# A three-helix minibinder against a DUF2147 domain

An arginine stood out at this site on a DUF2147 domain-containing protein from Hyphomicrobiales, placing a positive charge at the end of a largely hydrophobic stretch of strand and loop. Facing it was a helical minibinder of 64 residues. All structures and outcomes here came from computation, and none was measured in an assay.

Target sequence: MKQAFLAAVGLALLAFPAQAQSADPSGTWLTQSGDTRVRIAKCGAVYCGTIVTSTFQKDTNNADPSLRDRAIVGVRMIWDLKSDGEGYSGQLYNPQDGKTYTGKLKVMSPTTLQLSGCVLGGLICRGQTWTKAN

Starting binder: EELERSVRKVLKKAYKYIKDEKKKGKDTTEIEGLIEEFYELVKEIGLKKGFEELQNMLWDYISQ

This is the structural model for those sequences.
């Protein structure tokens, strides 16, 4: 009676635990403002994110004047994105201000993710919700 | 008490940032002024709203 359900619980726990903590961030994602789509995919052992469409034409806010005329489509804005607890951590370039931050990413549902840039040792973060595109 | 703990943590990190910048010979007058502005804001709009503004001011300063 009591022995049967304890055995089933134990077997189920051995099959699945913990190792699948960071959900796969791959896909094409629409930024919170709706102006830009970013493809996240594996690039070697980590993930990278590349702009695939945007209503903006050029990377005009880049801190390097020689890069300001480059097309915004094709810019790698996320790189070195590695699993980190239940999410991911890496580098994030924001074309809106031309700056690079520590990036933190967590897949929140099959159709949403949270992406944040952080300063001051990770204590002050600003984030966006991106939604799955197409 | 979670709010007060968060405030102390942010201020501690901000003062470490200032100390590190001074060691590099950087002028830290502006960020020190932002911290003083925070204390004046707390008197006027309370700790919670003052802390939200402190975080905005520190974000803007550090991310420049």
């Amino acid at each position: 009676m009591k022995q049967a359900f304890l055995a089933a619980v134990g077997l189920a726990l051995l099959a699945f635990p913990a190792q699948a903590q960071s959900a796969d961030p791959s896909g094409t994602w629409l930024t919170q403002s709706g102006d830009t789509r970013v493809r996240i995919a594996k690039c070697g052992a980590v993930y990278c994110g590349t702009i695939v469409t945007s209503t903006f034409q050029k990377d005009t806010n880049n801190a390097d004047p020689s890069l300001r005329d480059r097309a915004i489509v094709g810019v790698r804005m996320i790189w070195d994105l590695k699993s980190d607890g239940e999410g991911y951590s890496g580098q994030l370039y924001n074309p809106q201000d031309g700056k690079t931050y520590t990036g933190k990413l967590k897949v929140m549902s099959p159709t949403t993710l949270q992406l944040s840039g952080c300063v001051l040792g990770g204590l002050i973060c600003r984030g966006q919700t991106w939604t799955k595109a197409n | 008490e979670e709010l007060e703990r968060s405030v102390r943590k942010v201020l501690k990190k901000a003062y470490k940032y200032i100390k590190d910048e001074k060691k590099k010979g950087k002028d830290t007058t502006e960020i020190e002024g932002l911290i003083e502005e925070f204390y004046e804001l707390v008197k006027e709009i309370g700790l919670k709203k003052g802390f939200e503004e402190l975080q905005n001011m520190l974000w803007d300063y550090i991310s420049q």

That arginine was R126. It shared the target's strands with Y101, K99 and the aliphatic residues V119, L123 and I124, while L120 sat in a loop. From the binder's first helix, K9, K13 and Y17 covered L123 and L120. From its third helix, L58 met I124, I62 met V119 and L120, and W59 spread across Y101, G117 to V119 and I124 to R126. Binder N56 hydrogen-bonded to R126, and S63 and Q64 made backbone hydrogen bonds with K99. Each mutant was built on the best design so far and compared with it.

## The first helix and the target's leucines

Replacing K with W at position 13 of the binder was predicted to impair binding. The lysine had rested against target L120 and L123, presumably through its hydrocarbon stem. Tryptophan might seem a natural partner for leucines, but the mutant could not be placed reliably on the target, so there were no new contacts to explain the loss. The starting design was kept.

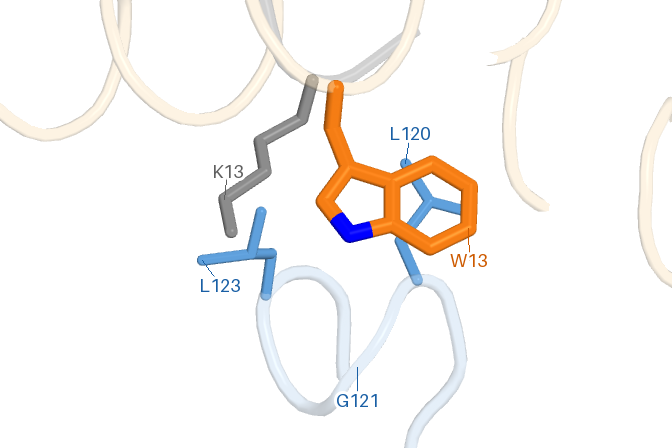
K to W at position 13 near target L120, G121 and L123, with the old side chain in gray, the new one in orange and target residues in blue. Only one of the repeated predictions is pictured each time, with dashes for its possible hydrogen bonds; the text goes by what most predictions agree on, which may be fewer bonds.

## The third helix along the strands

Two conservative replacements, Q to N at position 55 and I to M at position 62, were together predicted to be neutral. Binder Q55 had only grazed target I124 and R126, whereas the shorter asparagine settled against I124 and hydrogen-bonded to R126. Methionine covered target V119 and L120 as isoleucine had. Either the added contacts were worth little or the replacements offset each other, and neither was carried forward.

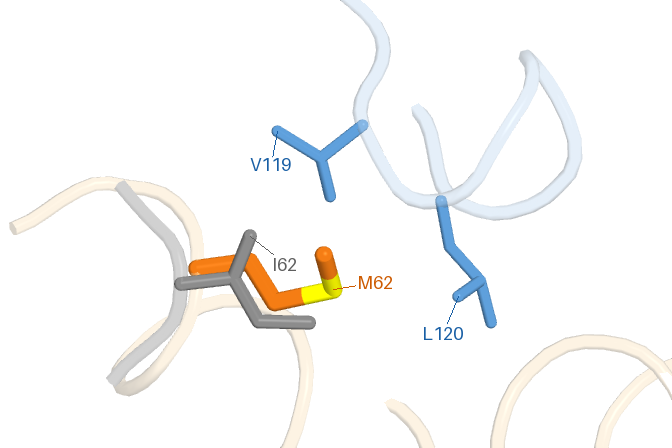
I to M at position 62, beside target V119 and L120.

A large predicted loss followed when A to F at position 14 was combined with Q to F at position 55. Both original residues had been marginal to the interface, A14 near target L120 and Q55 near I124 and R126. The rings may have crowded the interface or the binder's own helices, but no dependable complex emerged to show this, and the pair was dropped.

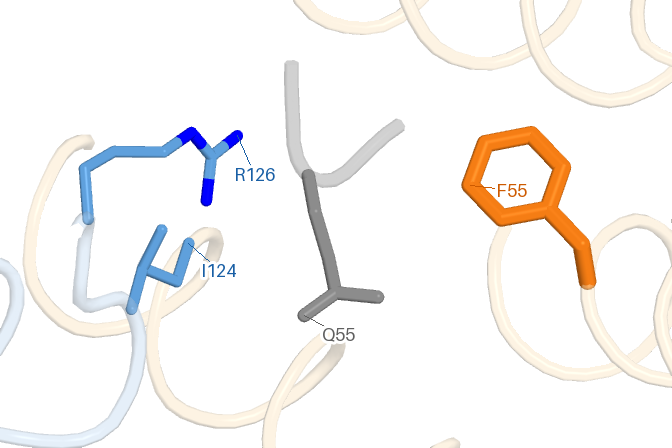
Q to F at position 55, superimposed on the earlier design's pose near target I124 and R126.

The single replacement S to T at position 63 was predicted to improve binding. At the end of the third helix, serine had touched target Y101 and made a backbone hydrogen bond with K99. Threonine kept the Y101 contact and lost the hydrogen bond, so the contacts alone did not account for the gain. Its extra methyl group may have fitted the tyrosine ring more snugly. This mutant became the best design so far.

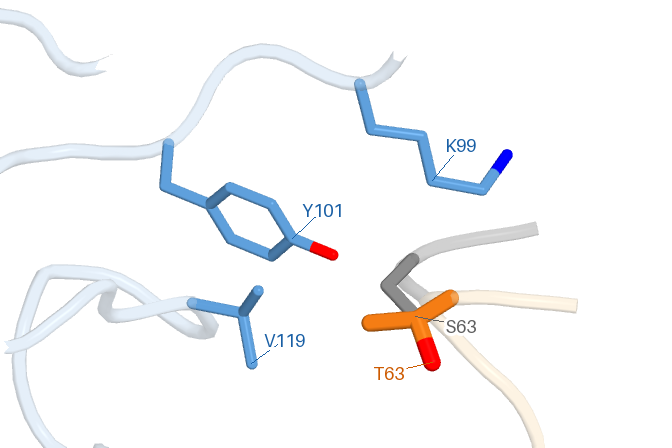
S to T at position 63, with target K99, Y101 and V119.

A mutant carrying L to E at position 58 and I to L at position 62 was predicted to bind far worse. L58 had lain against target I124, and I62 against V119 and L120, but the new residues had no trustworthy placement. Burying a carboxylate against an isoleucine is usually costly, which made glutamate the likelier cause, although the altered branching at position 62 could have contributed. Both were discarded.

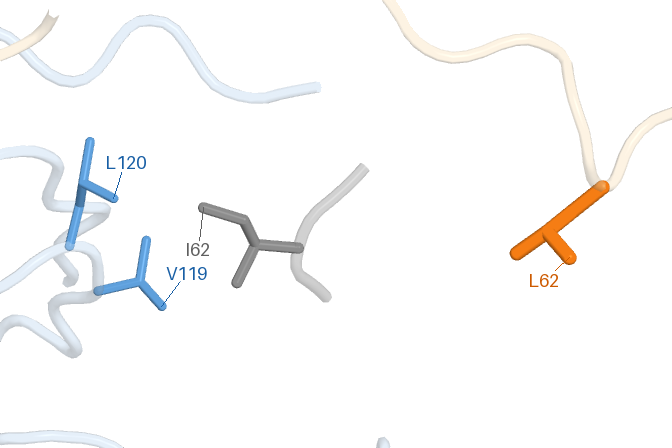
I to L at position 62, overlaid on the earlier design's pose beside target V119 and L120.

Pairing L to F at position 58 with T to S at position 63 was predicted to destabilize the complex severely. The leucine had contacted target I124 and the threonine Y101, and with both replaced the binding mode became uncertain. Since serine merely restored the starting residue, this mutant differed from the starting design only by F58. That suggested the ring fitted poorly where leucine had sat. L58 and T63 stayed.

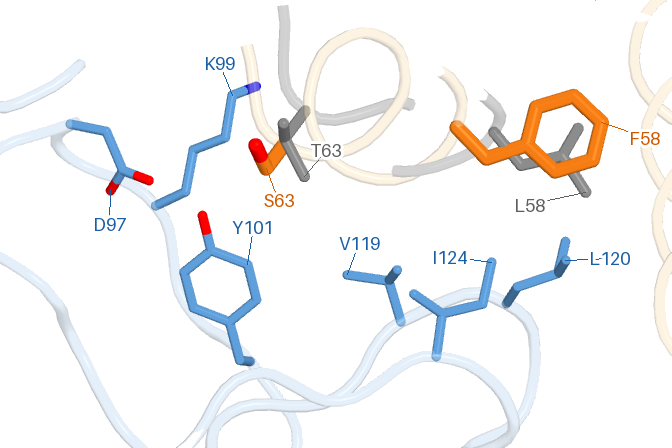
T to S at position 63 and L to F at position 58, with target residues including K99, Y101, L120 and I124.

## Around target V119 and L120

The combination of K to A at position 13 and I to F at position 62 brought a predicted gain. Alanine still touched target L120 but no longer reached L123, and binder Y17 lost its contact with L120. Phenylalanine took over the isoleucine's partners, V119 and L120. Its broad face may have covered them better, perhaps with the small alanine making room, but neither replacement was tested alone. Both entered the best design so far.

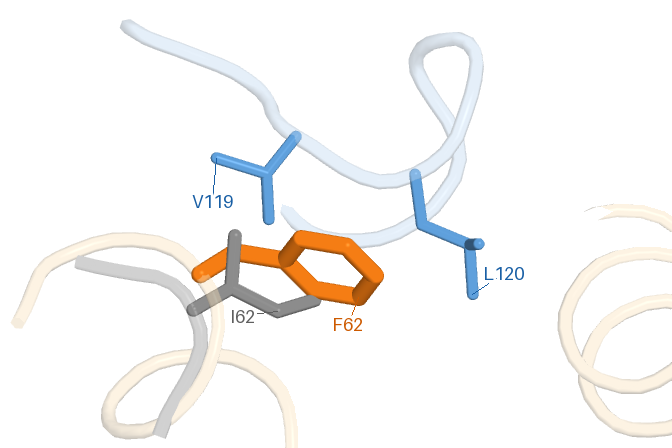
I to F at position 62, against target V119 and L120.

On that background, W to F at position 59 was predicted to be deleterious. Tryptophan had spanned target Y101, G117, V119, I124, C125 and R126. Phenylalanine held on to V119, I124 and R126 but fell short of the rest, and a renewed backbone hydrogen bond between binder T63 and target K99 did not compensate. Because glycine has no side chain, G117 probably left a hollow that the larger indole filled better. Tryptophan was retained.

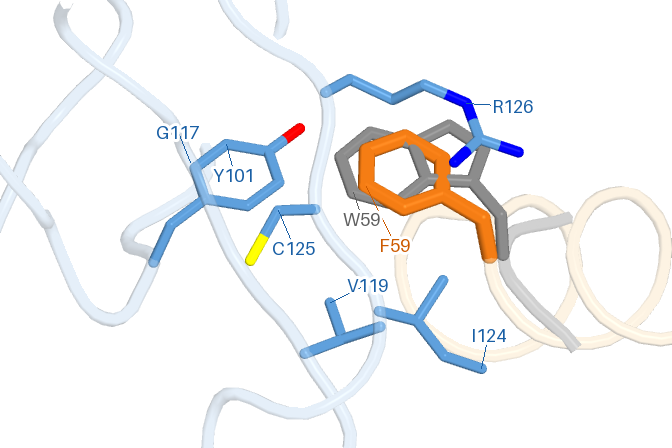
W to F at position 59, among target Y101, G117, V119, I124, C125 and R126.

With W to Y at position 59 and F to L at position 62, the binder was predicted to bind worse. Tyrosine gave up target Y101, G117 and C125 just as phenylalanine had, so its hydroxyl seemed no substitute for a second ring. Leucine still met V119 and L120, and its share of the loss could not be separated. Neither was adopted.

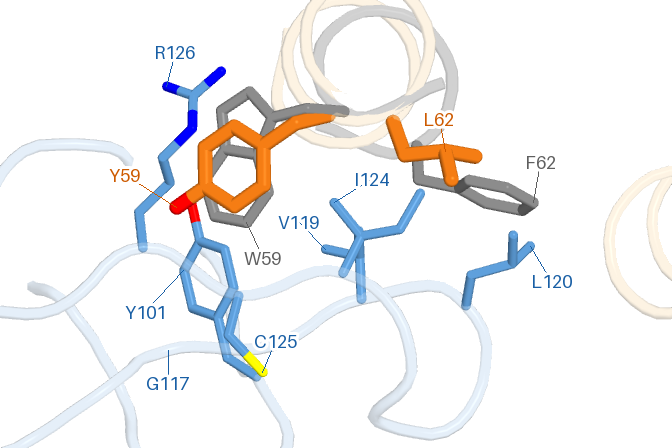
W to Y at position 59 and F to L at position 62, with target Y101, G117, V119, L120 and I124 to R126.

## Around target I124 and R126

Introducing E to K at position 37 along with Q to D at position 55 was predicted to stabilize the complex. Position 37, on the binder's second helix, had no persistent contact with the target before or after. At position 55, the glancing approach of glutamine gave way to an aspartate that leaned on target I124 and formed a salt bridge with R126. This charge pair was the more plausible source of the gain, though an indirect effect of K37 remained possible. Both were carried forward.

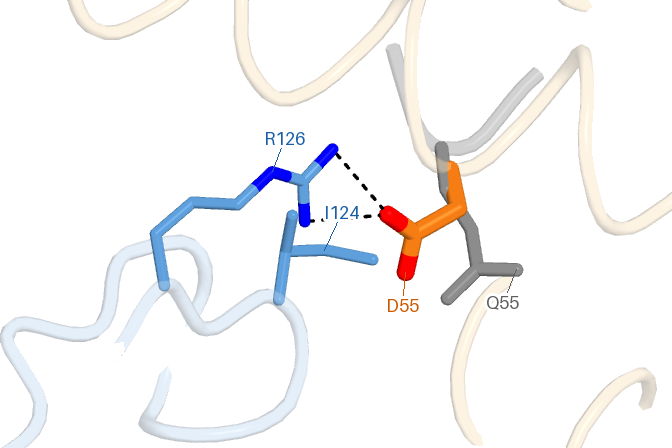
Q to D at position 55, next to target I124 and R126.

A similar pair, E to K at position 40 and N to D at position 56, left predicted binding about the same. Neither residue at position 40 engaged the target steadily. Aspartate turned the asparagine's hydrogen bond with target R126 into a salt bridge, while binder V10 lost a contact with target L123. With D55 already paired to the arginine, a second carboxylate may have had little to add. The best design so far was unchanged.

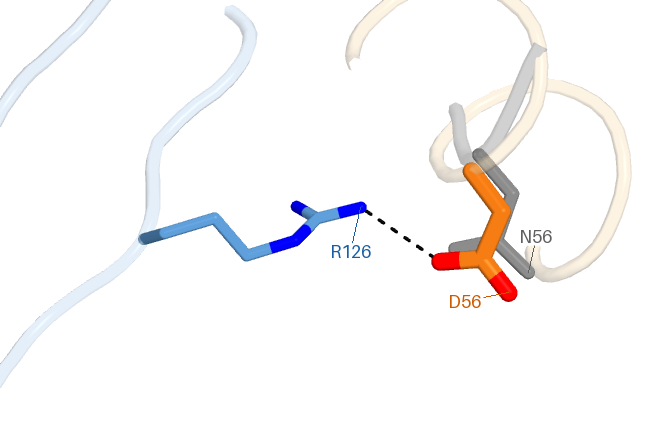
N to D at position 56, beside target R126.

Trimming L to A at position 58 gave a predicted loss. Alanine still touched target I124, so the partner was the same, but a methyl group presumably buried much less of it. Taken with the glutamate and phenylalanine mutants, this pointed to a need for a medium-sized aliphatic side chain, and leucine stayed.

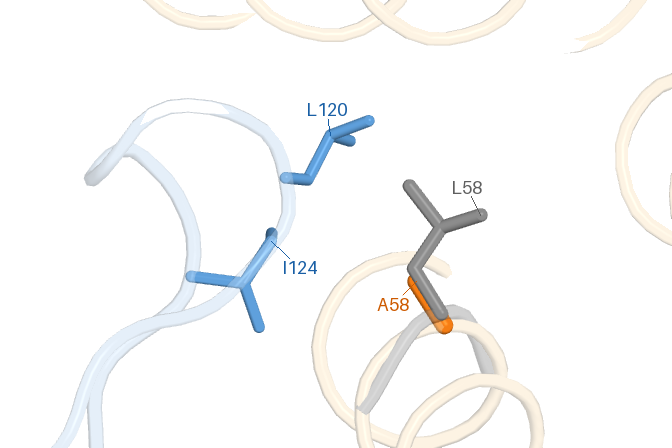
L to A at position 58, near target L120 and I124.

## Across the first and third helices

Together, A to Y at position 14 and W to Q at position 59 were predicted to be strongly deleterious. A14 had only skimmed target L120, whereas W59 had stretched from Y101 to R126, and the mutant had no well-defined position on the target. A flexible, polar glutamine was unlikely to replace a surface that even other aromatics had not matched, though the tyrosine may have added to the damage. Both were set aside.

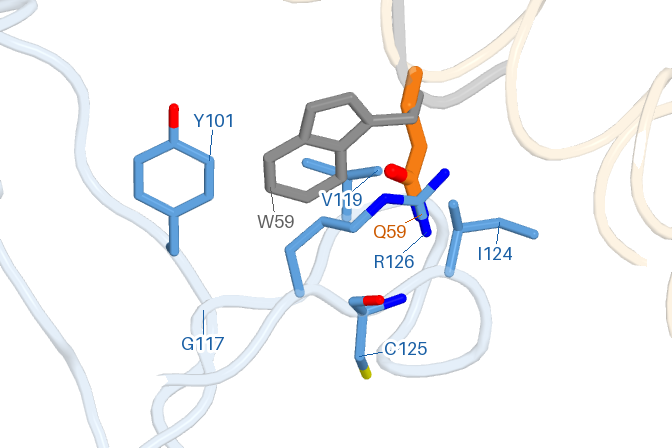
W to Q at position 59, placed on the earlier design's pose among target Y101, G117, V119, I124, C125 and R126.

The mutant with A to S at position 14 and D to P at position 55 was predicted to bind much worse and was not kept. Serine, like alanine, hardly reached target L120. Proline lost the salt bridge with R126 and only brushed I124, and binder V10 came away from target L123. Having no amide hydrogen, proline may also have distorted the third helix, which made it the stronger suspect.

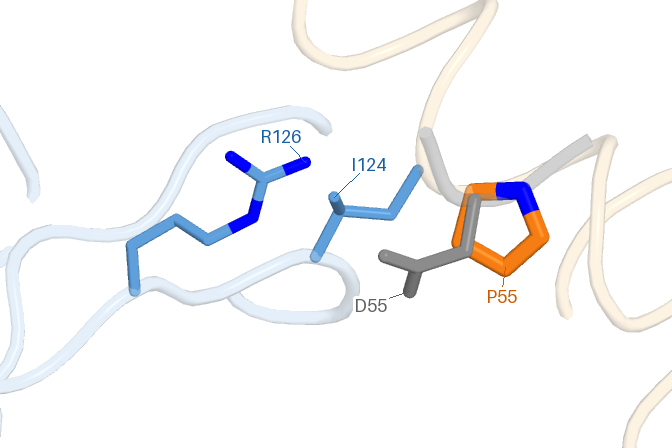
D to P at position 55, with target I124 and R126.

Combining D to K at position 55 with W to F at position 59 produced a large predicted loss. Lysine stayed against target I124 but lost the salt bridge and put a like charge near R126. Phenylalanine kept the tryptophan's partners apart from G117. Elsewhere, binder D60 picked up a salt bridge with R126, and V10 lost target L123. F59 alone had cost less in an earlier background, so the charge reversal probably deepened the loss. D55 and W59 remained.

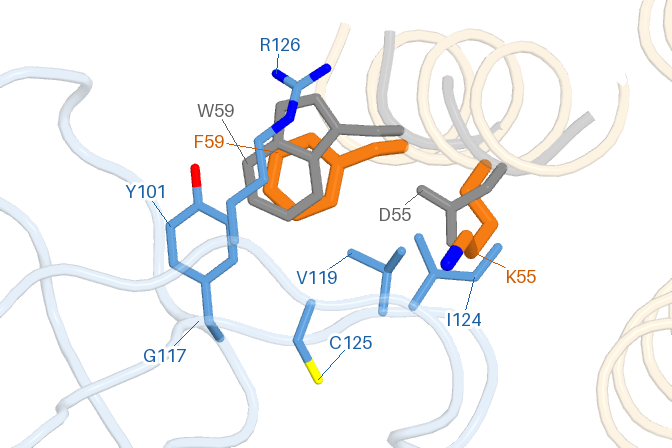
W to F at position 59 and D to K at position 55, facing target Y101, G117, V119, I124, C125 and R126.

In the first helix, K to I at position 9 with A to W at position 14 was predicted to impair binding. Isoleucine lay against target L123 as lysine had, and tryptophan, for all its size, made only the same faint contact with L120 as alanine. These contacts did not explain the loss, and neither replacement was taken up.

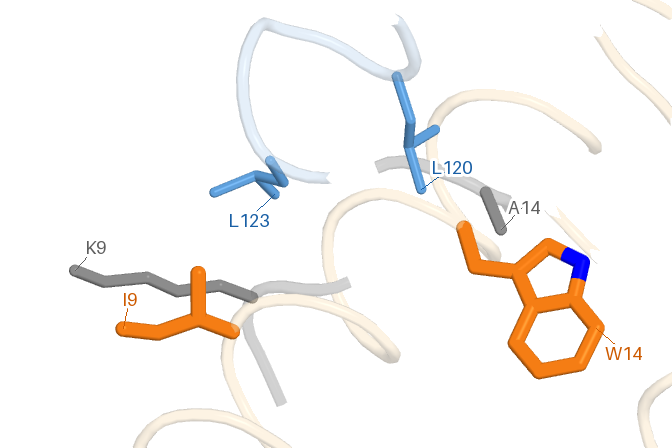
K to I at position 9 and A to W at position 14, near target L120 and L123.

## The whole interface

The best design overall was predicted to bind far better than the start, with a confidently modelled interface. It carried K to A at position 13, E to K at position 37, Q to D at position 55, I to F at position 62 and S to T at position 63.

Final binder: EELERSVRKVLKAAYKYIKDEKKKGKDTTEIEGLIEKFYELVKEIGLKKGFEELDNMLWDYFTQ

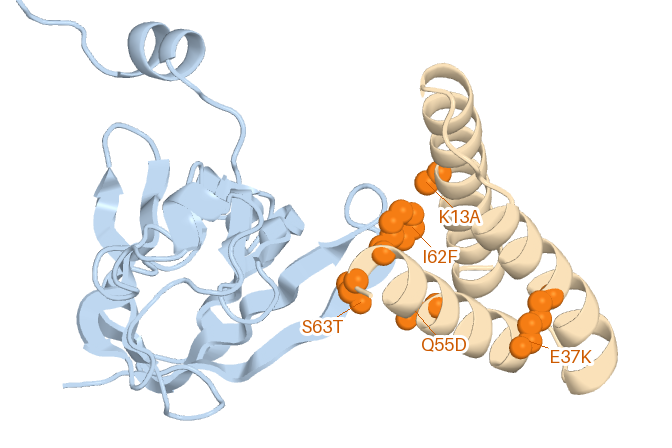
The final complex, with the target in pale blue, the binder in pale orange and side chains that differ from the start as orange spheres.

The predictions favored a binder whose third helix carried most of the interface. Tryptophan at position 59 gave the widest reach across the target's strands, and leucine at position 58 suited target I124. Around this core they favored aspartate at position 55 opposite R126, threonine at position 63 against Y101, and phenylalanine at position 62 over V119 and L120, accompanied by alanine at position 13. The cases for D55, F62 and A13 rested on paired replacements. Asparagine at position 56 appeared sufficient as a further partner for R126, while binder K9 and V10 covered target L123.

The predictions disfavored a smaller side chain at position 59, a small, charged or aromatic one at position 58, and tryptophan at position 13. Mutants with lysine, proline or phenylalanine at position 55 also fared poorly, as did every mutant that gave up alanine at position 14, although each carried a second replacement. Overall, the modelled target preferred closely fitted hydrophobic side chains over its strands and loop, with one acidic residue placed beside its arginine.